User: The target is a nuclear transport factor 2 family protein from Phyllobacteriaceae: MTDSTRTAVDNWYAAIKAGDWAALRDATTTDIVVDYPAPDGALPWSGEWKGPDRLQAFFRTIGDHLSVDRVEVTDTFETDDAFITVLKGQWTVRSNGRKVNARAVNIFRIRDGLVARYQVHNDTAAFAKALD
The starting binder is a nanobody: EVQLVESGGGTVQPGGSLRLSCEVSGTISGIIIWGWDRQAPGKQRELVATIFLTGNTKYADSVKGRFAISRDKDKNTVYLEMNNLKPEDTAVYYCDVARLGGSPGVFENSWGQGTQVTVSS

Backbone model:
């Protein structure tokens, strides 16, 4: 019995645990969209990033600017084709050492057992201020 | 800062059974993957069993059908039931967890000290 939504999310997280970008790419559709909804130019990682190569660039961009101090999963929600995590976290801006405490929501949308959309909601104003 | 303490290892004859336990404490609310690895003498460390945040489990081919991973959320404990043990299952077994970062690309893996399982003929 296949639960394609759970399998897609499992494969995504397994790739992250392994630090394996090729595996992460293989867990996504070729037309994946990564979306950080924010005003144009608000953050280096704002907006839509299309395709698996742009997915890698999205994560590299964030990693270049931020380190993760801690993240806690406070809630999860699941539908037939979506998986949602609600997080509480603390990040440090690498360039200046400032910290951001925020809540975030990550939304996975699944198609054919692969992640087709990864939508990230976080505190854009707090990060923009901390990066200045 | 997650602490993991394995127990339940020992020596058994081929065909025997053991149940490993791993008590997890500290900053546990961010854990999204729980698992067991093993390392036999002179061998590379091998993934044995995994539980994902979704509740799904995954096993190495060599143990599928013989081993079962589970967790008790109330006790913050991960178990590995090992049945029909074979000499090639002899290894140090490590409990491991992974904590999710808010952005992929930064991730923390933690391991315990390990517990010895010896299957002797």
């Amino acid at each position: 019995m296949t639960d394609s939504t759970r399998t897609a999310v499992d494969n995504w997280y397994a790739a992250i645990k392994a630090g394996d970008w090729a595996a992460l790419r293989d867990a996504t559709t070729t037309d994946i969209v990564v979306d950080y909804p924010a005003p144009d130019g608000a953050l280096p990682w704002s907006g839509e990033w299309k395709g698996p190569d742009r997915l890698q660039a999205f994560f590299r961009t964030i990693g270049d600017h931020l380190s993760v101090d801690r993240v806690e999963v406070t809630d999860t929600f699941e539908t037939d084709d979506a998986f949602i995590t609600v997080l509480k976290g603390q990040w440090t801006v690498r360039s200046n050492g400032r910290k951001v405490n925020a809540r975030a929501v990550n939304i996975f949308r699944i198609r054919d057992g692969l992640v087709a959309r990864y939508q990230v909601h976080n505190d854009t104003a707090a990060f923009a201020k901390a990066l200045d | 800062e997650v602490q993991l303490v394995e127990s339940g290892g020992g020596t058994v004859q081929p065909g025997g059974s053991l149940r490993l336990s791993c008590e997890v404490s500290g900053t546990i609310s961010g854990i999204i993957i729980w698992g067991w690895d093993r390392q036999a003498p002179g061998k590379q460390r091998e993934l044995v069993a995994t539980i994902f945040l979704t509740g799904n489990t995954k096993y190495a081919d060599s143990v599928k059908g013989r081993f079962a991973i589970s967790r008790d959320k109330d006790k913050n404990t991960v178990y590995l039931e090992m049945n029909n043990l074979k000499p090639e299952d002899t290894a140090v077994y490590y409990c491991d967890v992974a904590r999710l970062g808010g952005s992929p690309g930064v991730f923390e893996n933690s391991w315990g000290q390990g517990t010895q399982v010896t299957v002797s003929s």
Where do they meet?

Expert: All structures and outcomes here are computed predictions, not measurements. Numbering is sequential along each chain, with no antibody scheme. The nanobody covers a target helix bearing R6, D10, Y13 and K17, plus neighbouring strands. Its CDR1 lies against target Y13, K17 and E72, CDR2 reaches around D10 to T76 and F83, and CDR3 gathers around K17.

User: What does N56Q+F107W do to the nanobody?

Expert: It is predicted to impair binding. In CDR2, N56 hydrogen-bonds to target D10 and touches R6, while F107 in CDR3 rests on target I16 and K17. Both replacements are larger and may fit poorly, but the mutant has no reliable pose to show how.

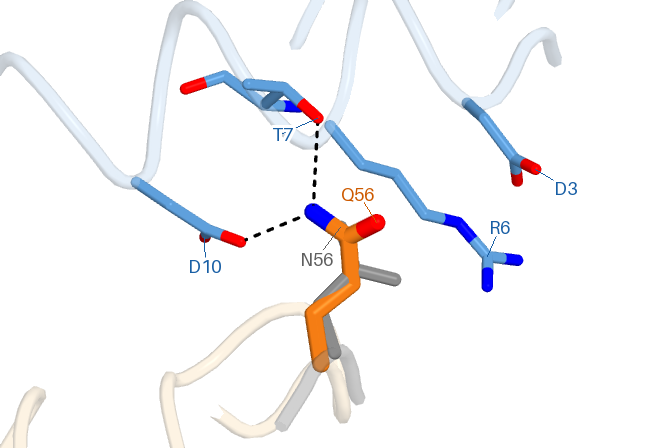
N56Q near target R6, T7 and D10, with the old side chain gray, the new one orange and target residues blue. The close-ups each come from a single predicted structure, whose polar contacts are dashed; the description keeps to bonds found in a majority of the models.

User: And T54S+V106F?

Expert: This pair is predicted to be very harmful. T54 in CDR2 hydrogen-bonds to target D10 and nestles against R6, V9 and F83. Serine keeps the hydroxyl but lacks the methyl, while phenylalanine adds bulk at CDR3 position 106, which has no consistent contact. With the pose uncertain, either could be responsible.

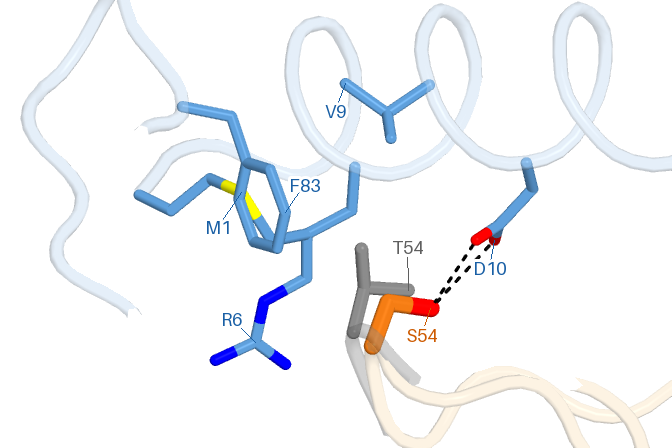
T54S beside target R6, V9, D10 and F83.

User: How does F52Y+G102L fare?

Expert: It is predicted to impair binding severely. F52 in CDR2 lies against target D10, and G102 in CDR3 only grazes target V68. The added hydroxyl or the loss of glycine's flexibility might be the problem, though no dependable complex emerges.

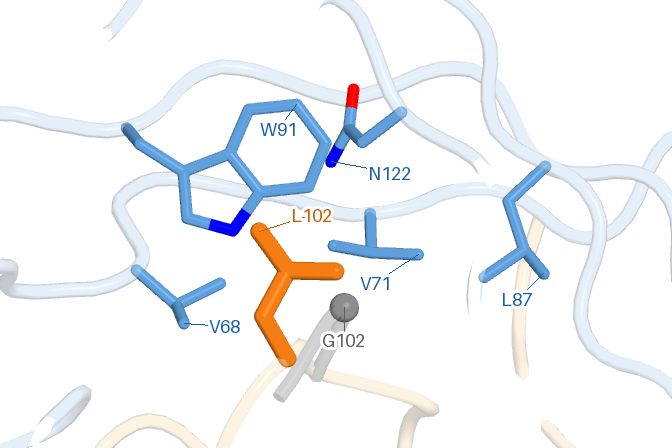
G102L, laid onto the earlier design's pose, near target V68, V71 and W91.

User: What about I33G+G101P?

Expert: A large loss of binding is predicted. I33 in CDR1 contacts target Y13 and K17, and glycine removes that side chain entirely. Proline restricts the CDR3 backbone where G101 skims target V68. Both are plausible costs, but the mutant cannot be placed with confidence.

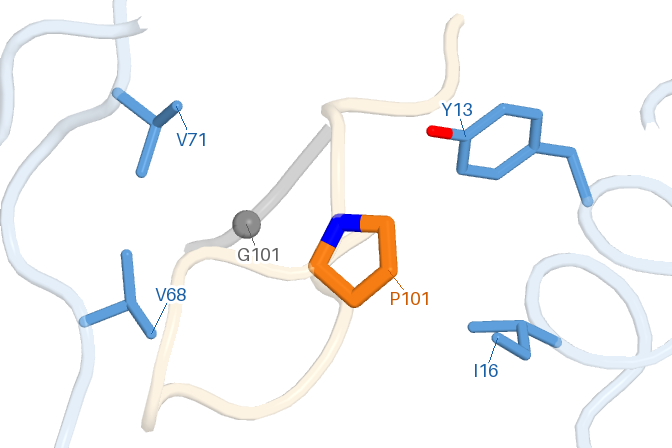
G101P near target Y13, I16, V68 and V71.

User: What happens with A98W alone?

Expert: It is predicted to be strongly harmful. The small A98 in CDR3 sits against target K17. No trustworthy pose is found with tryptophan, which suggests there is too little room for its rings.

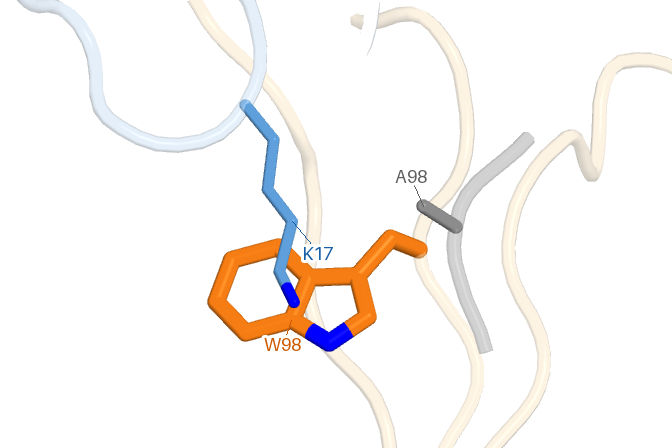
A98W next to target K17.

User: And I33Y+N109E?

Expert: Together they are predicted to impair binding greatly. Both alter the surroundings of target K17: I33 touches it along with Y13, and N109 in CDR3 hydrogen-bonds to its backbone. The new contacts are unresolved, so the effects cannot be separated.

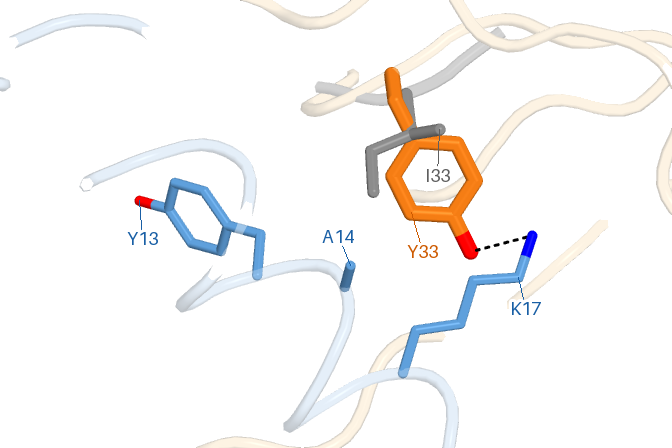
I33Y beside target Y13, A14 and K17.

User: What does L53F+L100I do?

Expert: It is predicted to improve binding greatly, and becomes the working design. In CDR2, L53 touches target T76 and F83, whereas F53 also reaches Y13, V73 and T85. The broad ring plausibly fills this largely hydrophobic patch better. In CDR3, L100 only brushes target V71 and V73, while I100 settles against V71, so either replacement may contribute. Binder F52 gains target A14, although S29 loses a backbone hydrogen bond to target V73 and T54 loses V9.

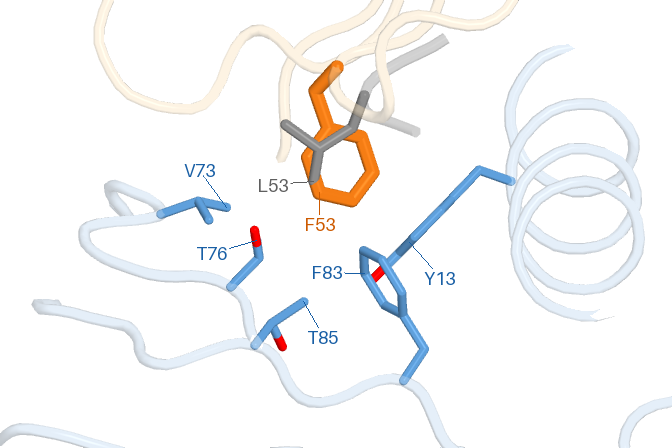
L53F among target Y13, V73, T76, F83 and T85.

User: What about T54R+N109D on that design?

Expert: The mutant is predicted to be very harmful to binding. Arginine could in principle pair with target D10, but it is much longer than T54 and brings positive charge near target R6. Aspartate lacks the amide with which N109 can donate a hydrogen bond to the target K17 backbone. Without a credible pose, these remain possibilities.

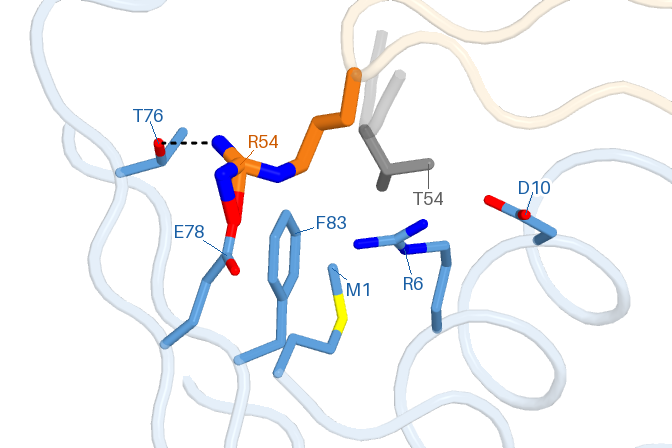
T54R near target R6, D10, E78 and F83.

User: And N109E by itself?

Expert: It is predicted to impair binding sharply. E109 lies against target K17, but the backbone hydrogen bond is gone and no salt bridge forms. The likely cost is an acid brought into the interface without a partner.

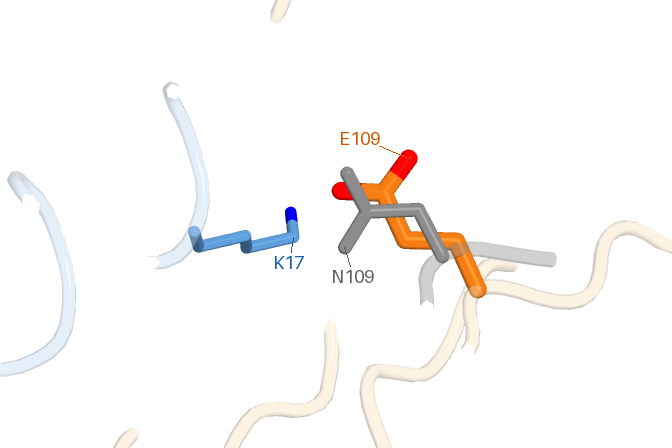
N109E beside target K17.

User: How about I33W+G102Y?

Expert: This combination is predicted to be highly harmful. I33 rests on target Y13 and K17, and G102 now makes a backbone-to-backbone hydrogen bond with target V68. Large rings could crowd either spot, but the mutant's placement is too uncertain to say.

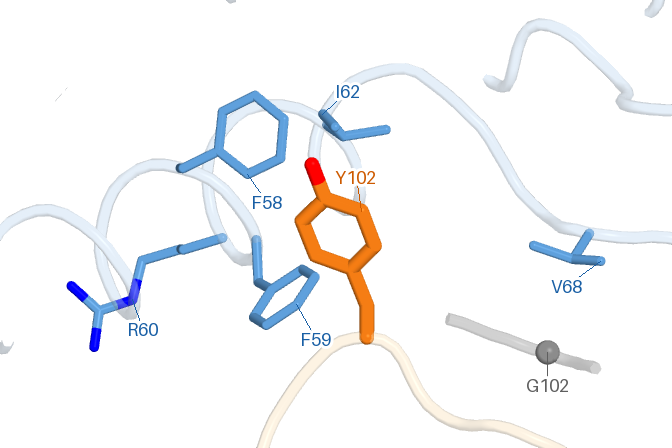
G102Y, laid onto the earlier design's pose, near target F59, I62 and V68.

User: What comes of F52W+N56Y?

Expert: Binding is predicted to suffer badly. F52 lies on target D10 and A14, and N56 hydrogen-bonds to D10. Enlarging both may disrupt CDR2's close fit to the helix, although no reliable pose confirms this.

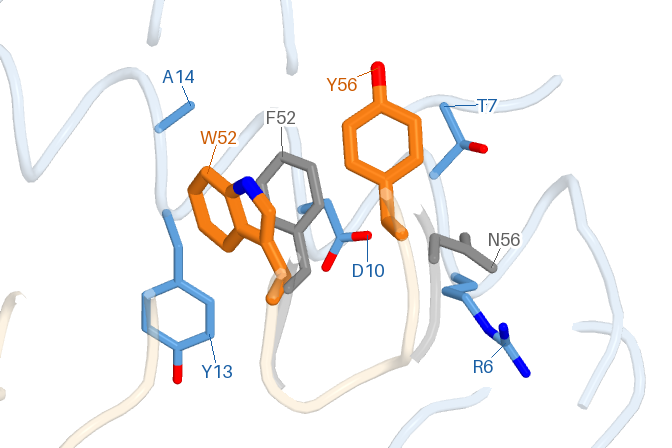
F52W+N56Y along target R6, T7, D10, Y13 and A14.

User: And F107L?

Expert: It is predicted to be very helpful, and joins the working design. F107 touches target Y13, I16 and K17, while L107 keeps only I16 and K17. Elsewhere, binder F53 and T54 both gain target V9, and P104 leaves target G63. The smaller hydrophobic side chain may let the whole nanobody seat better against the helix.

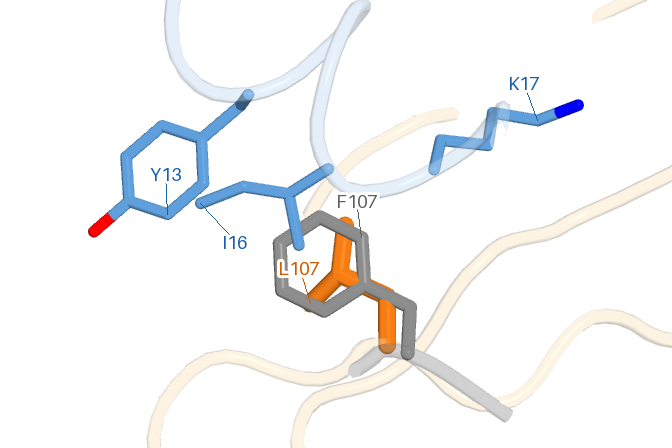
F107L beside target Y13, I16 and K17.

User: What does N109E do with L107 in place?

Expert: Here it is predicted to be harmless, with no real gain. The hydrogen bond to the target K17 backbone is again lost, but this time E109 forms a salt bridge with that lysine. The exchange seems roughly even, so the same replacement can have different effects depending on its surroundings. N109 stays.

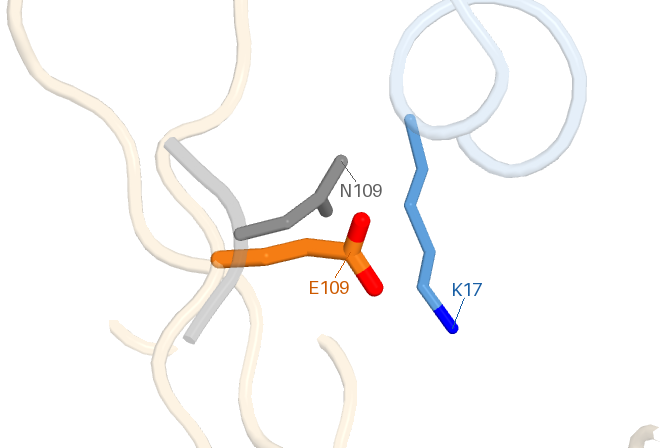
N109E next to target K17.

User: What about I28T+I100F?

Expert: This mutant is predicted to improve binding, and becomes the working design. I100 contacts target V71, while F100 spans Y13, V71 and V73, a nonpolar surface suited to a ring. Binder G30 loses a backbone hydrogen bond to target V71. Position 28 in CDR1 has no consistent contact before or after, so the contacts point toward F100, though neither replacement is tested alone.

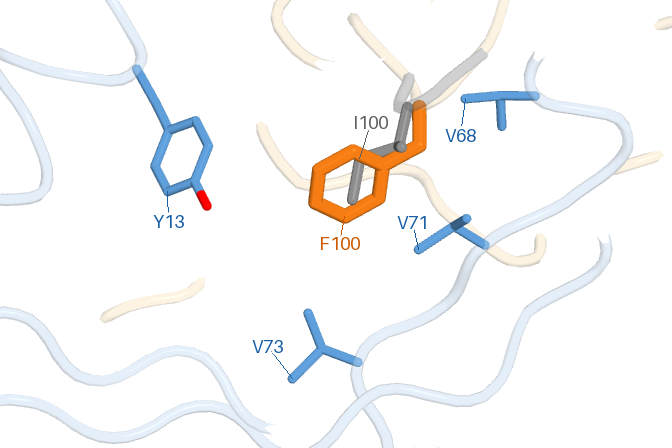
I100F among target Y13, V68, V71 and V73.

User: And V106T+N109D?

Expert: The pair is predicted to leave binding about the same. Position 106 only grazes target I16 with either side chain. D109 trades the backbone hydrogen bond for a salt bridge with target K17, much as glutamate does alongside L107. Neither replacement is kept.

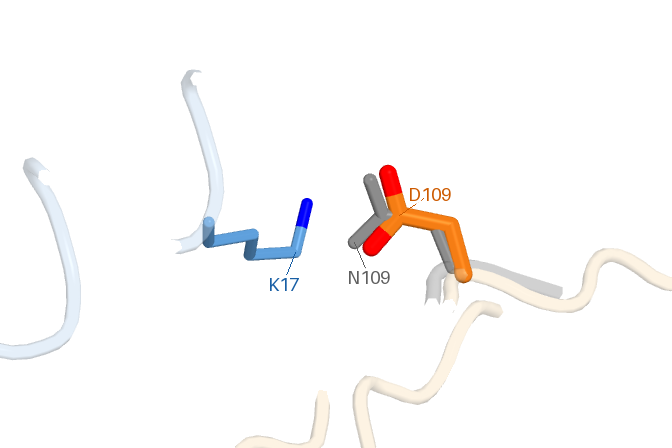
N109D beside target K17.

User: How does F100P+V106T turn out?

Expert: It is predicted to be harmful. P100 keeps target V71 but gives up Y13 and V73, while T106 still just skims I16. Binder P104 also shifts from target L66 to G63. Lost ring contacts and a reshaped CDR3 are a plausible explanation, though T106 may play a part.

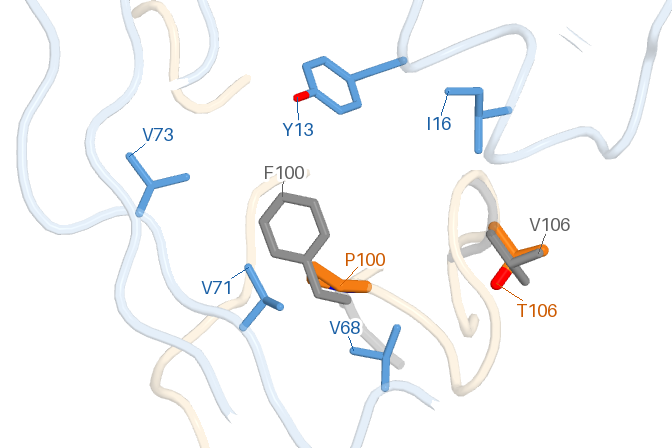
F100P+V106T near target Y13, I16, V68, V71 and V73.

User: What about F53Q+G102L?

Expert: It is predicted to impair binding heavily. F53 touches target V9, Y13, V73, T76, F83 and T85, of which the polar Q53 retains only F83. L102 preserves the backbone hydrogen bond to target V68. Binder L107 gains target Y13, but T54 loses V9, P104 loses L66, and S103 loses its hydrogen bond to R94. Both loops are affected, so the vacated hydrophobic patch may be only part of the cause.

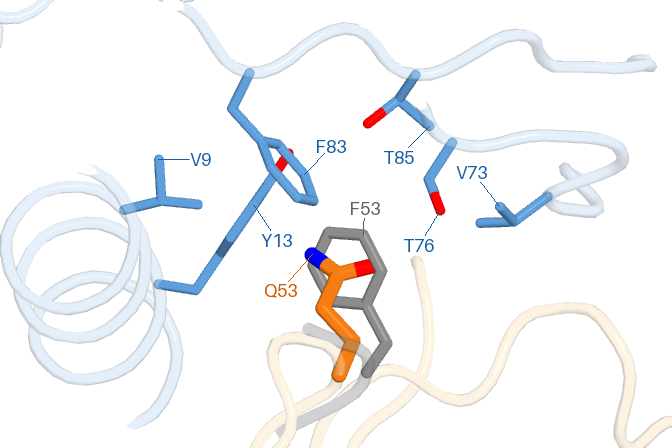
F53Q among target V9, Y13, V73, T76, F83 and T85.

User: And F53H+L107G?

Expert: These replacements are predicted to be very harmful. Histidine puts a smaller, more polar ring where F53 meets the patch around target F83, and glycine removes the side chain that covers target I16 and K17. Either could matter, and the resulting pose is unreliable.

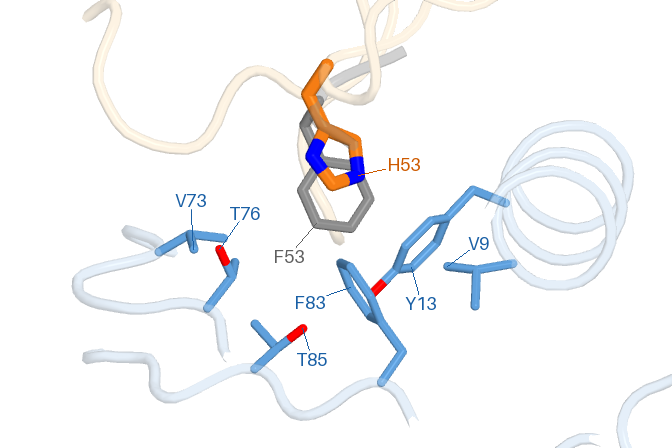
F53H near target V9, Y13, V73, T76, F83 and T85.

User: Which design is best overall?

Expert: The one carrying I28T+L53F+I100F+F107L, which has a confidently modelled interface and is predicted to bind far better than the start: EVQLVESGGGTVQPGGSLRLSCEVSGTTSGIIIWGWDRQAPGKQRELVATIFFTGNTKYADSVKGRFAISRDKDKNTVYLEMNNLKPEDTAVYYCDVARFGGSPGVLENSWGQGTQVTVSS

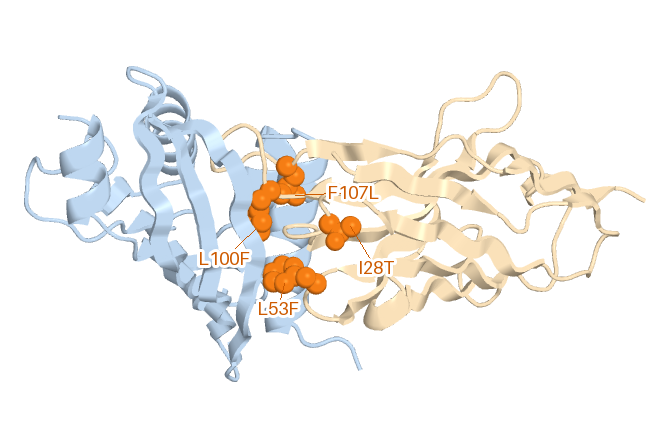
The final complex, with the target pale blue, the binder pale orange and side chains that differ from the start as orange spheres.

User: What does this target want from a binder?

Expert: The predictions favor hydrophobic coverage on and around target Y13. The best design has phenylalanine at binder position 53, reaching across to target V9 and F83, and at 100, over V71 and V73. At 107, against target I16 and K17, the smaller leucine is preferred to phenylalanine.

They also favor keeping the polar contacts: compact binder T54 and N56 hydrogen-bonding to target D10, D96 pairing with K17, the G102 backbone meeting V68, and S103 reaching R94. Asparagine is the dependable choice at 109, where an acid breaks even only in models that show a salt bridge to target K17.

The clearest thing to avoid is tryptophan in place of the small binder A98. Bulkier residues at 33, 52, 54, 56 and 102, polar ones at 53, glycine at 33 or 107, and proline at 100 or 101 also appear in disfavored mutants, though always with a second replacement, so those warnings are less certain.